# Mutating a minibinder against a Stentor coeruleus thioredoxin-like protein

The target was a thioredoxin-like fold domain-containing protein from Stentor coeruleus: MEHVFGTQLIGHNGPVATSNVTFRYKLVYFSAKWCPLCKVFTSQLASFYSLVNSYEQIFEVLFVSYDRNKSDFNEYFNEMPWLAVKYEDRKRIGKLEKRFGVHDVPFLALIDDDGNIKSKDAKNDIITKGIRALNEWDAALYK

The starting point was this 82-residue minibinder: MIPLELLEKLEKAAPIHKARKAELKRLKDAGDKAGIERFRKKHGYTKLQVKVLLKEGFDLEEQSAEQRAAHRAAARRHHHHQ

The two are predicted to dock like this:
Amino acid sequence: MEHVFGTQLIGHNGPVATSNVTFRYKLVYFSAKWCPLCKVFTSQLASFYSLVNSYEQIFEVLFVSYDRNKSDFNEYFNEMPWLAVKYEDRKRIGKLEKRFGVHDVPFLALIDDDGNIKSKDAKNDIITKGIRALNEWDAALYK
Amino acid sequence: MIPLELLEKLEKAAPIHKARKAELKRLKDAGDKAGIERFRKKHGYTKLQVKVLLKEGFDLEEQSAEQRAAHRAAARRHHHHQ
């Protein structure tokens, strides 16, 4: 986790230690404010996040920004309830793009506790299955 | 297979989520903009989340259907126009 995402993440209430991201499902979200499809999906992901996590947090999202400047990153991140990879760490963000094989945004991947990619299809799971997406993620992690 | 403990947490989450949507609707219907902003801050919601929660008829299943339609249309454009 830390060697992939850094030791600290951006949270809305200050920095969050990457080692504290221990939820059952962990997702990595590649996105940008300038992408209209991203804004549509961010709305759905935020709704899903709010529903699923209302009683107890079950999953977390790490936003990886393709925004062209810090101001756009901040504006877009303010629409997200989850965490982000440090925007200034552009080398890390470039490595994440290569590691995940990101060709287009929005892109949502499922990872395990070691940061290994378990699914690159998590966006489609939410779009097509709603709450049943969790069944697909659990199968991908524990097959 | 989702563990039983996780299913129980999801079952508890549903009524909480529904109650929060109902409270936001009540505040909107009353024209209580200050109350909406206090509610947003109380629960740590973004302005987008409040806007999404205030949509009439909005639920996860209905939202998923709308997003599936938008996603299919965008996918066809991506294949045919890119």

The site centred on the target's helix from Thr42 to Val52 and the following loop, which carries Ser54, Tyr55, Glu56 and Ile58. The binder's first helix lay against this helix and loop, its Thr46 and third helix reached the target's Glu79 to Pro81, and its N-terminus sat near the target's Arg24 and Leu134. All structures and binding outcomes here came from computation, and none was measured.

1. With T46F+R68E, predicted binding weakened relative to the start, which remained the running best. The binder's loop residue Thr46 had rested against the target's Glu79 and Met80, while Arg68, in helix 4, only grazed the target's Thr128. The variant could not be placed reliably. A bulky ring may have crowded the loop, but the charge reversal could also have been responsible.

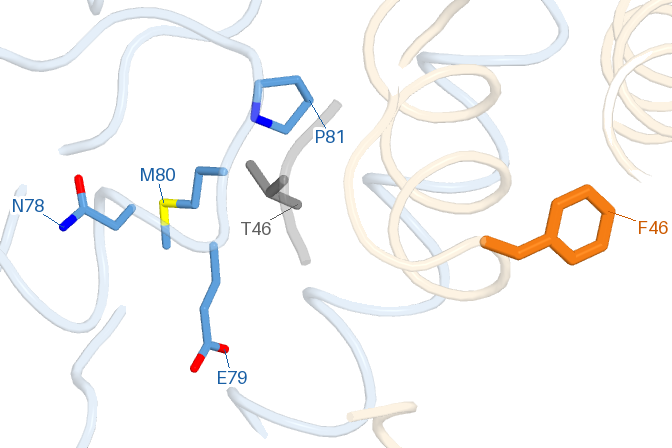
T46F near the target's Asn78 to Pro81, with the variant laid onto the earlier pose, the old side chain gray, the new one orange and target residues blue. Throughout, dashed lines are the polar contacts of just the one model drawn; the text goes by what most predictions agree on, which may be fewer bonds.

2. Predicted affinity for the target after L6K was greatly reduced. Leu6, in the binder's first helix, had nestled among the target's Arg24, Tyr25 and Ile58, and with lysine no dependable pose emerged. Putting a positive charge into a greasy patch, next to an arginine, was probably costly.

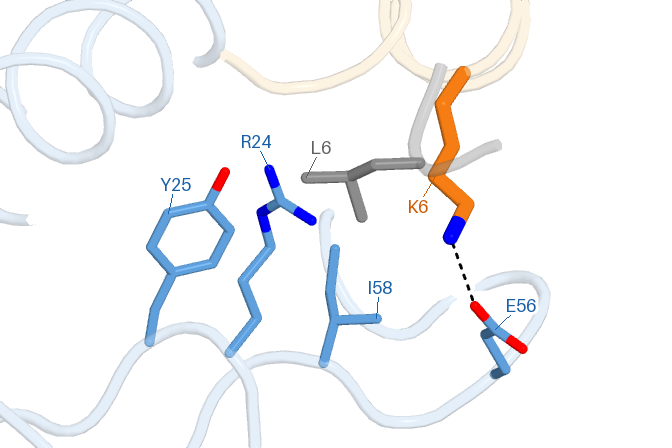
L6K with the target's Arg24, Tyr25, Glu56 and Ile58.

3. A14Y left the design a much stronger binder in prediction, and it became the running best. Ala14, in helix 1, had scarcely reached the target's Leu51, whereas tyrosine lay against it, plausibly covering exposed hydrophobic surface. The binder's Thr46 also gained contact with the target's Pro81.

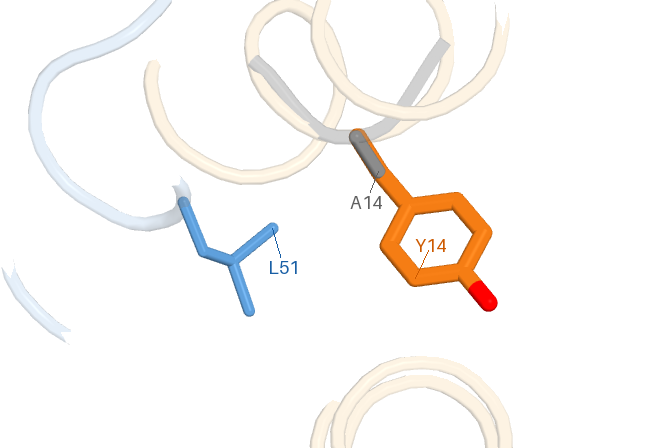
A14Y with the target's Leu51.

4. Applied to the running best, Q63F was predicted to be beneficial for binding, and it was carried forward with Tyr14. Gln63, in helix 4, had made no lasting contact, but phenylalanine settled against the target's Ile131, Arg132 and Asn135. An aromatic ring likely suited the isoleucine and the nonpolar stem of the arginine. The binder's Phe58 also engaged the target's Phe48 and Leu51, although its Ile2 and Val52 lost contact with the target's Asn135 and Ser43, respectively.

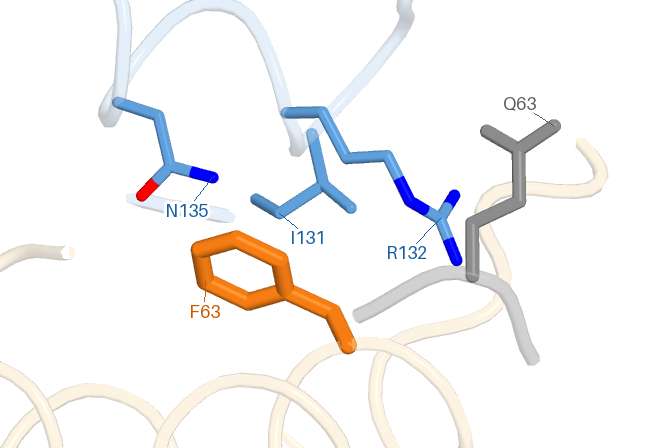
Q63F with the target's Ile131, Arg132 and Asn135, the old binder laid onto the new pose.

5. When introduced into the running best, Q49I+D59P severely impaired predicted binding. Gln49, in helix 3, had touched the target's Ala46 and Pro81; isoleucine kept both and added Ser50. In the loop before helix 4, proline lost Asp59's faint contact with the target's Ile131. Meanwhile the binder's His17 left the target's Ser50, and its Thr46 left Met80 and Pro81. Either the branched side chain or the rigid proline might have unsettled the fit.

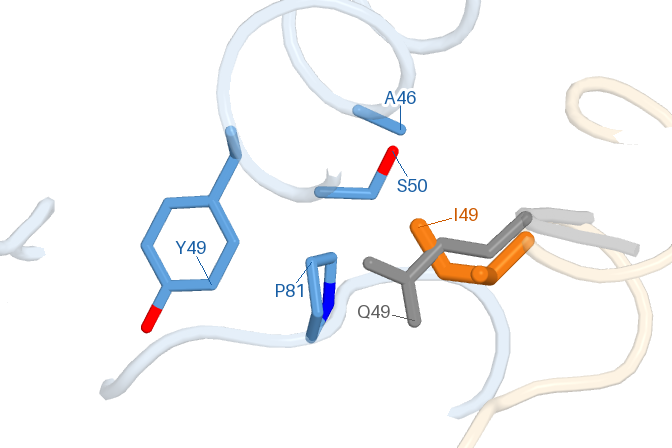
Q49I with the target's Ala46, Tyr49, Ser50 and Pro81.

6. The I2V variant was predicted to be about as able to bind as the running best, which stayed in place. Near the binder's N-terminus, valine met the target's Leu134 just as isoleucine had, suggesting that the extra carbon was dispensable. The binder's Glu56 picked up a contact with the target's Ser47, without evident benefit.

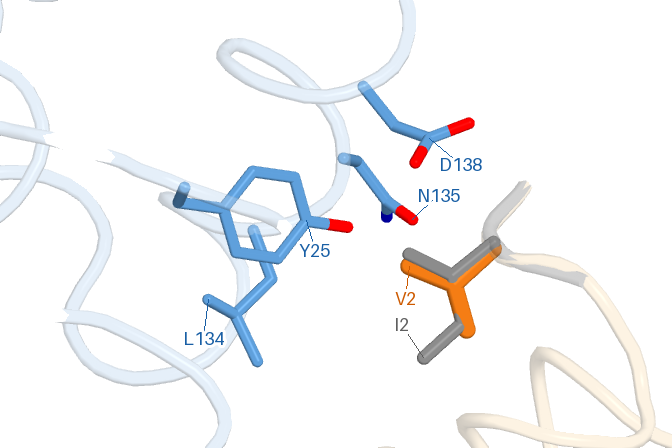
I2V with the target's Tyr25, Leu134, Asn135 and Asp138.

7. With I16F, modelled binding weakened sharply. Ile16, in helix 1, had fitted against the target's Ser54 and Tyr55, but phenylalanine retained only Tyr55. The binder's Lys9, His17 and Thr46 also lost touch with the target's Tyr55, Ser50 and Pro81, respectively. The ring was perhaps too large here and shifted the helix.

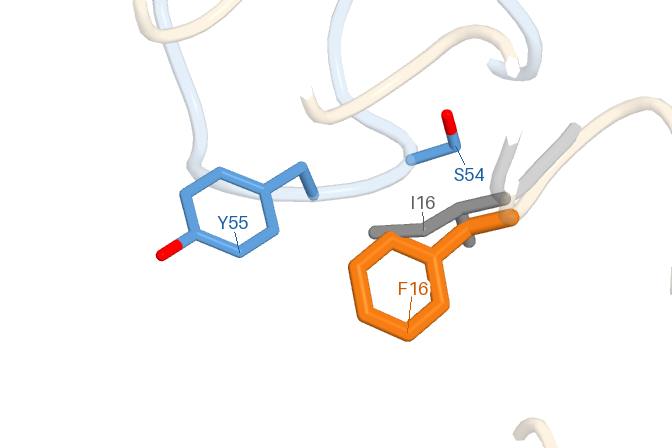
I16F with the target's Ser54 and Tyr55.

8. Computed affinity after A13E+D59I was greatly reduced. Ala13, in helix 1, had sat just within reach of the target's Leu51, Val52, Ser54 and Tyr55, and the binder's Asp59 had brushed the target's Ile131. The variant had no trustworthy placement. A charged glutamate may have fitted poorly into the alanine's close, largely nonpolar surroundings, though its effect could not be separated from the loop mutation.

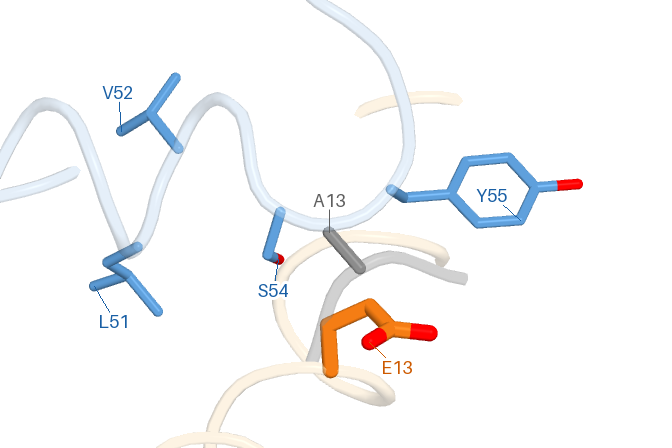
A13E with the target's Leu51, Val52, Ser54 and Tyr55.

9. I2A left the design a weaker binder by prediction. The binder's Ala2 gave up isoleucine's contact with the target's Leu134 and instead made a backbone hydrogen bond to Asn135. The binder's Pro3 and Leu6 came away from the target's Arg24, and its Gln67 lost a hydrogen bond to Asn135. Valine had apparently been large enough to hold this end down, while alanine was not.

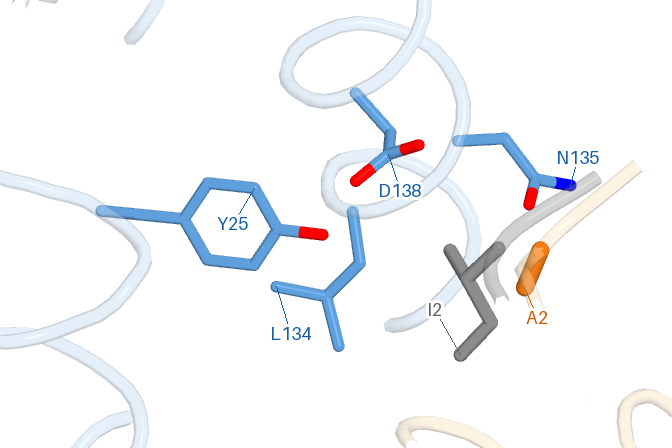
I2A with the target's Tyr25, Leu134, Asn135 and Asp138.

10. Applied together, D59N+S64V were predicted to be beneficial, and both joined Tyr14 and Phe63 in the running best. Asn59 skimmed the target's Ile131 as aspartate had, and neither serine nor valine at helix 4 position 64 held a contact, so direct interactions did not explain the gain. The binder may have reseated: its Leu48, Phe58 and Leu60 reached the target's Ala46, Ile126 and Leu51, respectively, while its Leu10 left Leu134. Neither mutation could be credited alone.

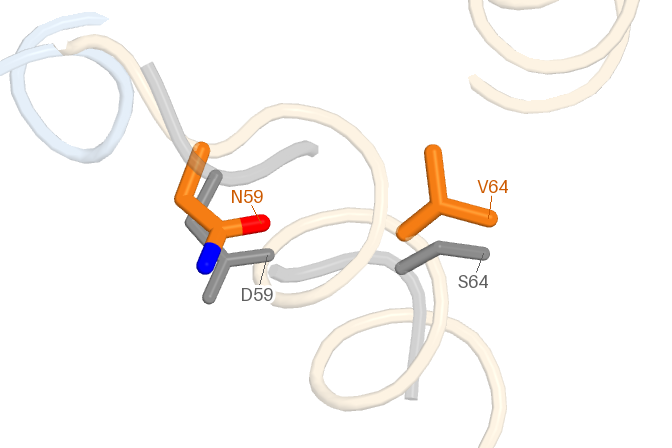
D59N+S64V, with no target residue close enough to be drawn.

11. When introduced into this new running best, K47H had no appreciable effect on predicted binding and was not kept. Neither lysine nor histidine at this helix 3 position engaged the target persistently, which probably explained why the lysine's charge was not missed.

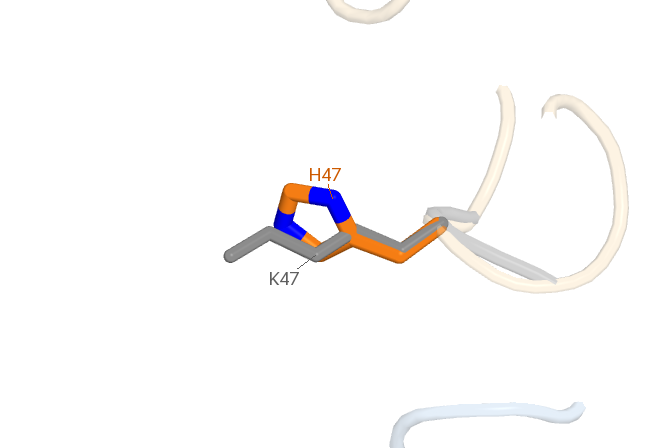
K47H, with no target residue close enough to be drawn.

12. The I2V+K47H variant was expected to bind about as well as the running best. The binder's Val2 preserved the contact with the target's Leu134, and His47, like lysine, stayed clear of the target. The binder's Leu10 traded the target's Val52 for Leu134, seemingly an even exchange of hydrophobic partners.

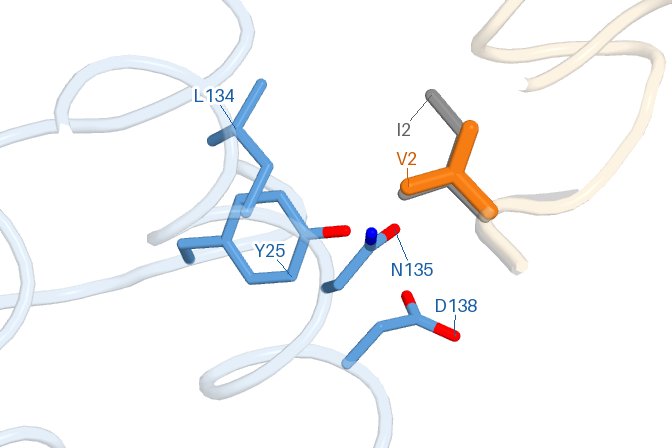
I2V with the target's Tyr25, Leu134, Asn135 and Asp138.

13. With I2V+Y14A, predicted binding held roughly steady, and the running best was retained. Val2 again met the target's Leu134. The binder's Tyr14 had by now lost its hold on the target, and alanine made no contact either. Among other shifts, the binder's Gln49 lost a hydrogen bond to the target's Ser50 but touched Ala46, and its Tyr45 reached Ser50. The once valuable tyrosine may have become redundant after the binder's Phe58 and Leu60 came to cover the target's Leu51.

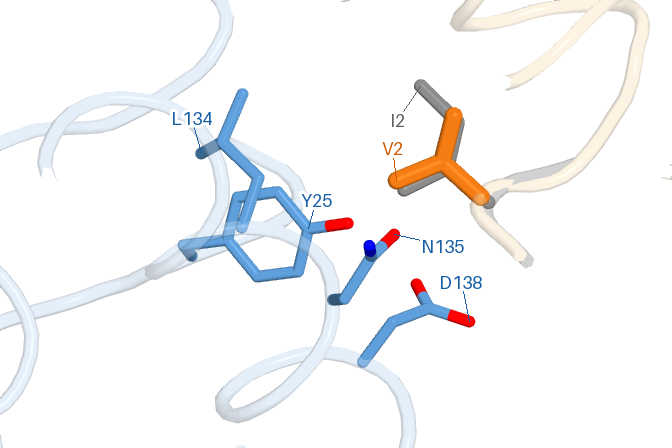
I2V with the target's Tyr25, Leu134, Asn135 and Asp138.

14. Predicted affinity after I2V alone was essentially unchanged, so Ile2 stayed. Valine maintained the contact with the target's Leu134, and the binder's Leu10 again moved from the target's Val52 to Leu134. Either branched hydrophobic residue appeared to serve.

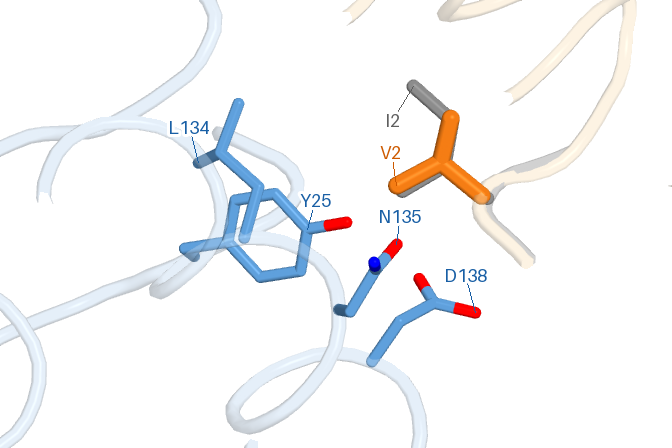
I2V with the target's Tyr25, Leu134, Asn135 and Asp138.

15. Q49I left the design a far weaker binder in the model. In the running best, Gln49 hydrogen-bonded to the target's Ser50 and leaned on Pro81; isoleucine sustained neither. The binder's His17 and Leu48 also lost the target's Ser50 and Ala46, respectively. Q49I could thus have accounted for the loss in design 5. Since the hydrogen bond had been absent from that design's parent and was lost harmlessly in design 13, glutamine's reach and unbranched shape probably mattered beyond that bond.

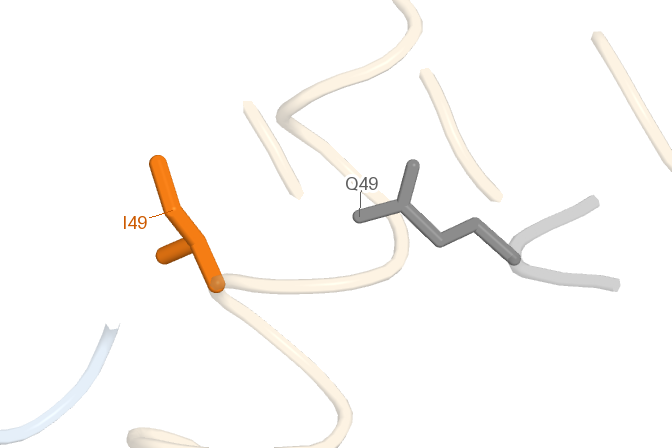
Q49I, with the old binder laid onto the new pose and no target residue close enough to be drawn.

16. Applied to the running best, K47H+K55Y were predicted to be about neutral for binding and were not adopted. Both helix 3 positions lacked stable target contacts before and after mutation, so the new rings presumably had nothing to rest against.

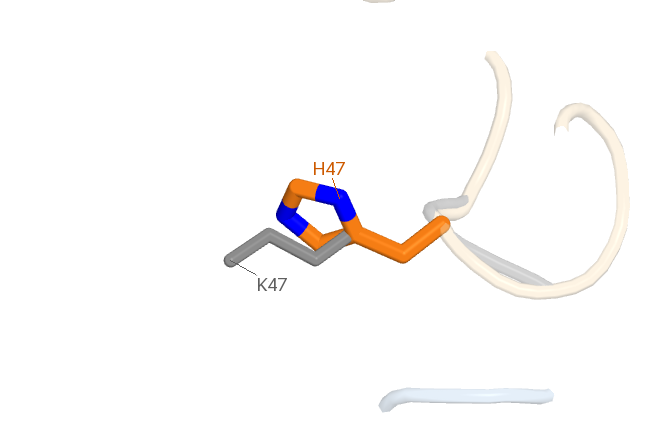
K47H, with no target residue close enough to be drawn.

The overall best was design 10, carrying A14Y+D59N+Q63F+S64V and predicted to bind far better than the start: MIPLELLEKLEKAYPIHKARKAELKRLKDAGDKAGIERFRKKHGYTKLQVKVLLKEGFNLEEFVAEQRAAHRAAARRHHHHQ

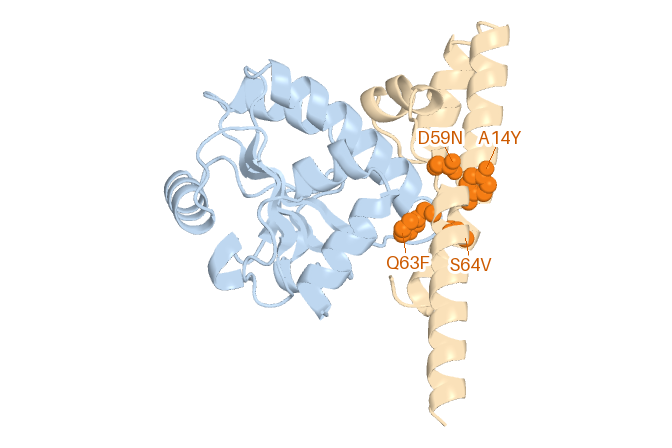
The final complex, with the target pale blue, the binder pale orange and the side chains that differ from the start as orange spheres.

Taken together, the predictions favored hydrophobic side chains fitted to the space available. In helix 1, that meant the binder's Leu6 against the target's Tyr25 and Ile58, and Ile16 against Ser54 and Tyr55. Binder position 2 needed isoleucine or valine for the target's Leu134. An aromatic residue at binder position 63 suited the target's Ile131 and Arg132, while the binder's Phe58 and Leu60 covered the target's Leu51. Tyr14 helped early but later seemed dispensable, and Asn59 and Val64 were favored only as a tested pair.

Among polar residues, the predictions favored the binder's Gln49 beside the target's Ser50 and Pro81. The final model also held salt bridges from the binder's Lys9 to the target's Glu56, and from its Glu62 and Glu66 to Arg132, though none was tested by mutation. Binder positions 47 and 55 tolerated the changes tried.

The predictions argued against lysine at binder position 6, alanine at 2, phenylalanine at 16 and isoleucine at 49. T46F+R68E and A13E+D59I were disfavored only as pairs, so keeping the binder's small Thr46 and Ala13 was the cautious reading.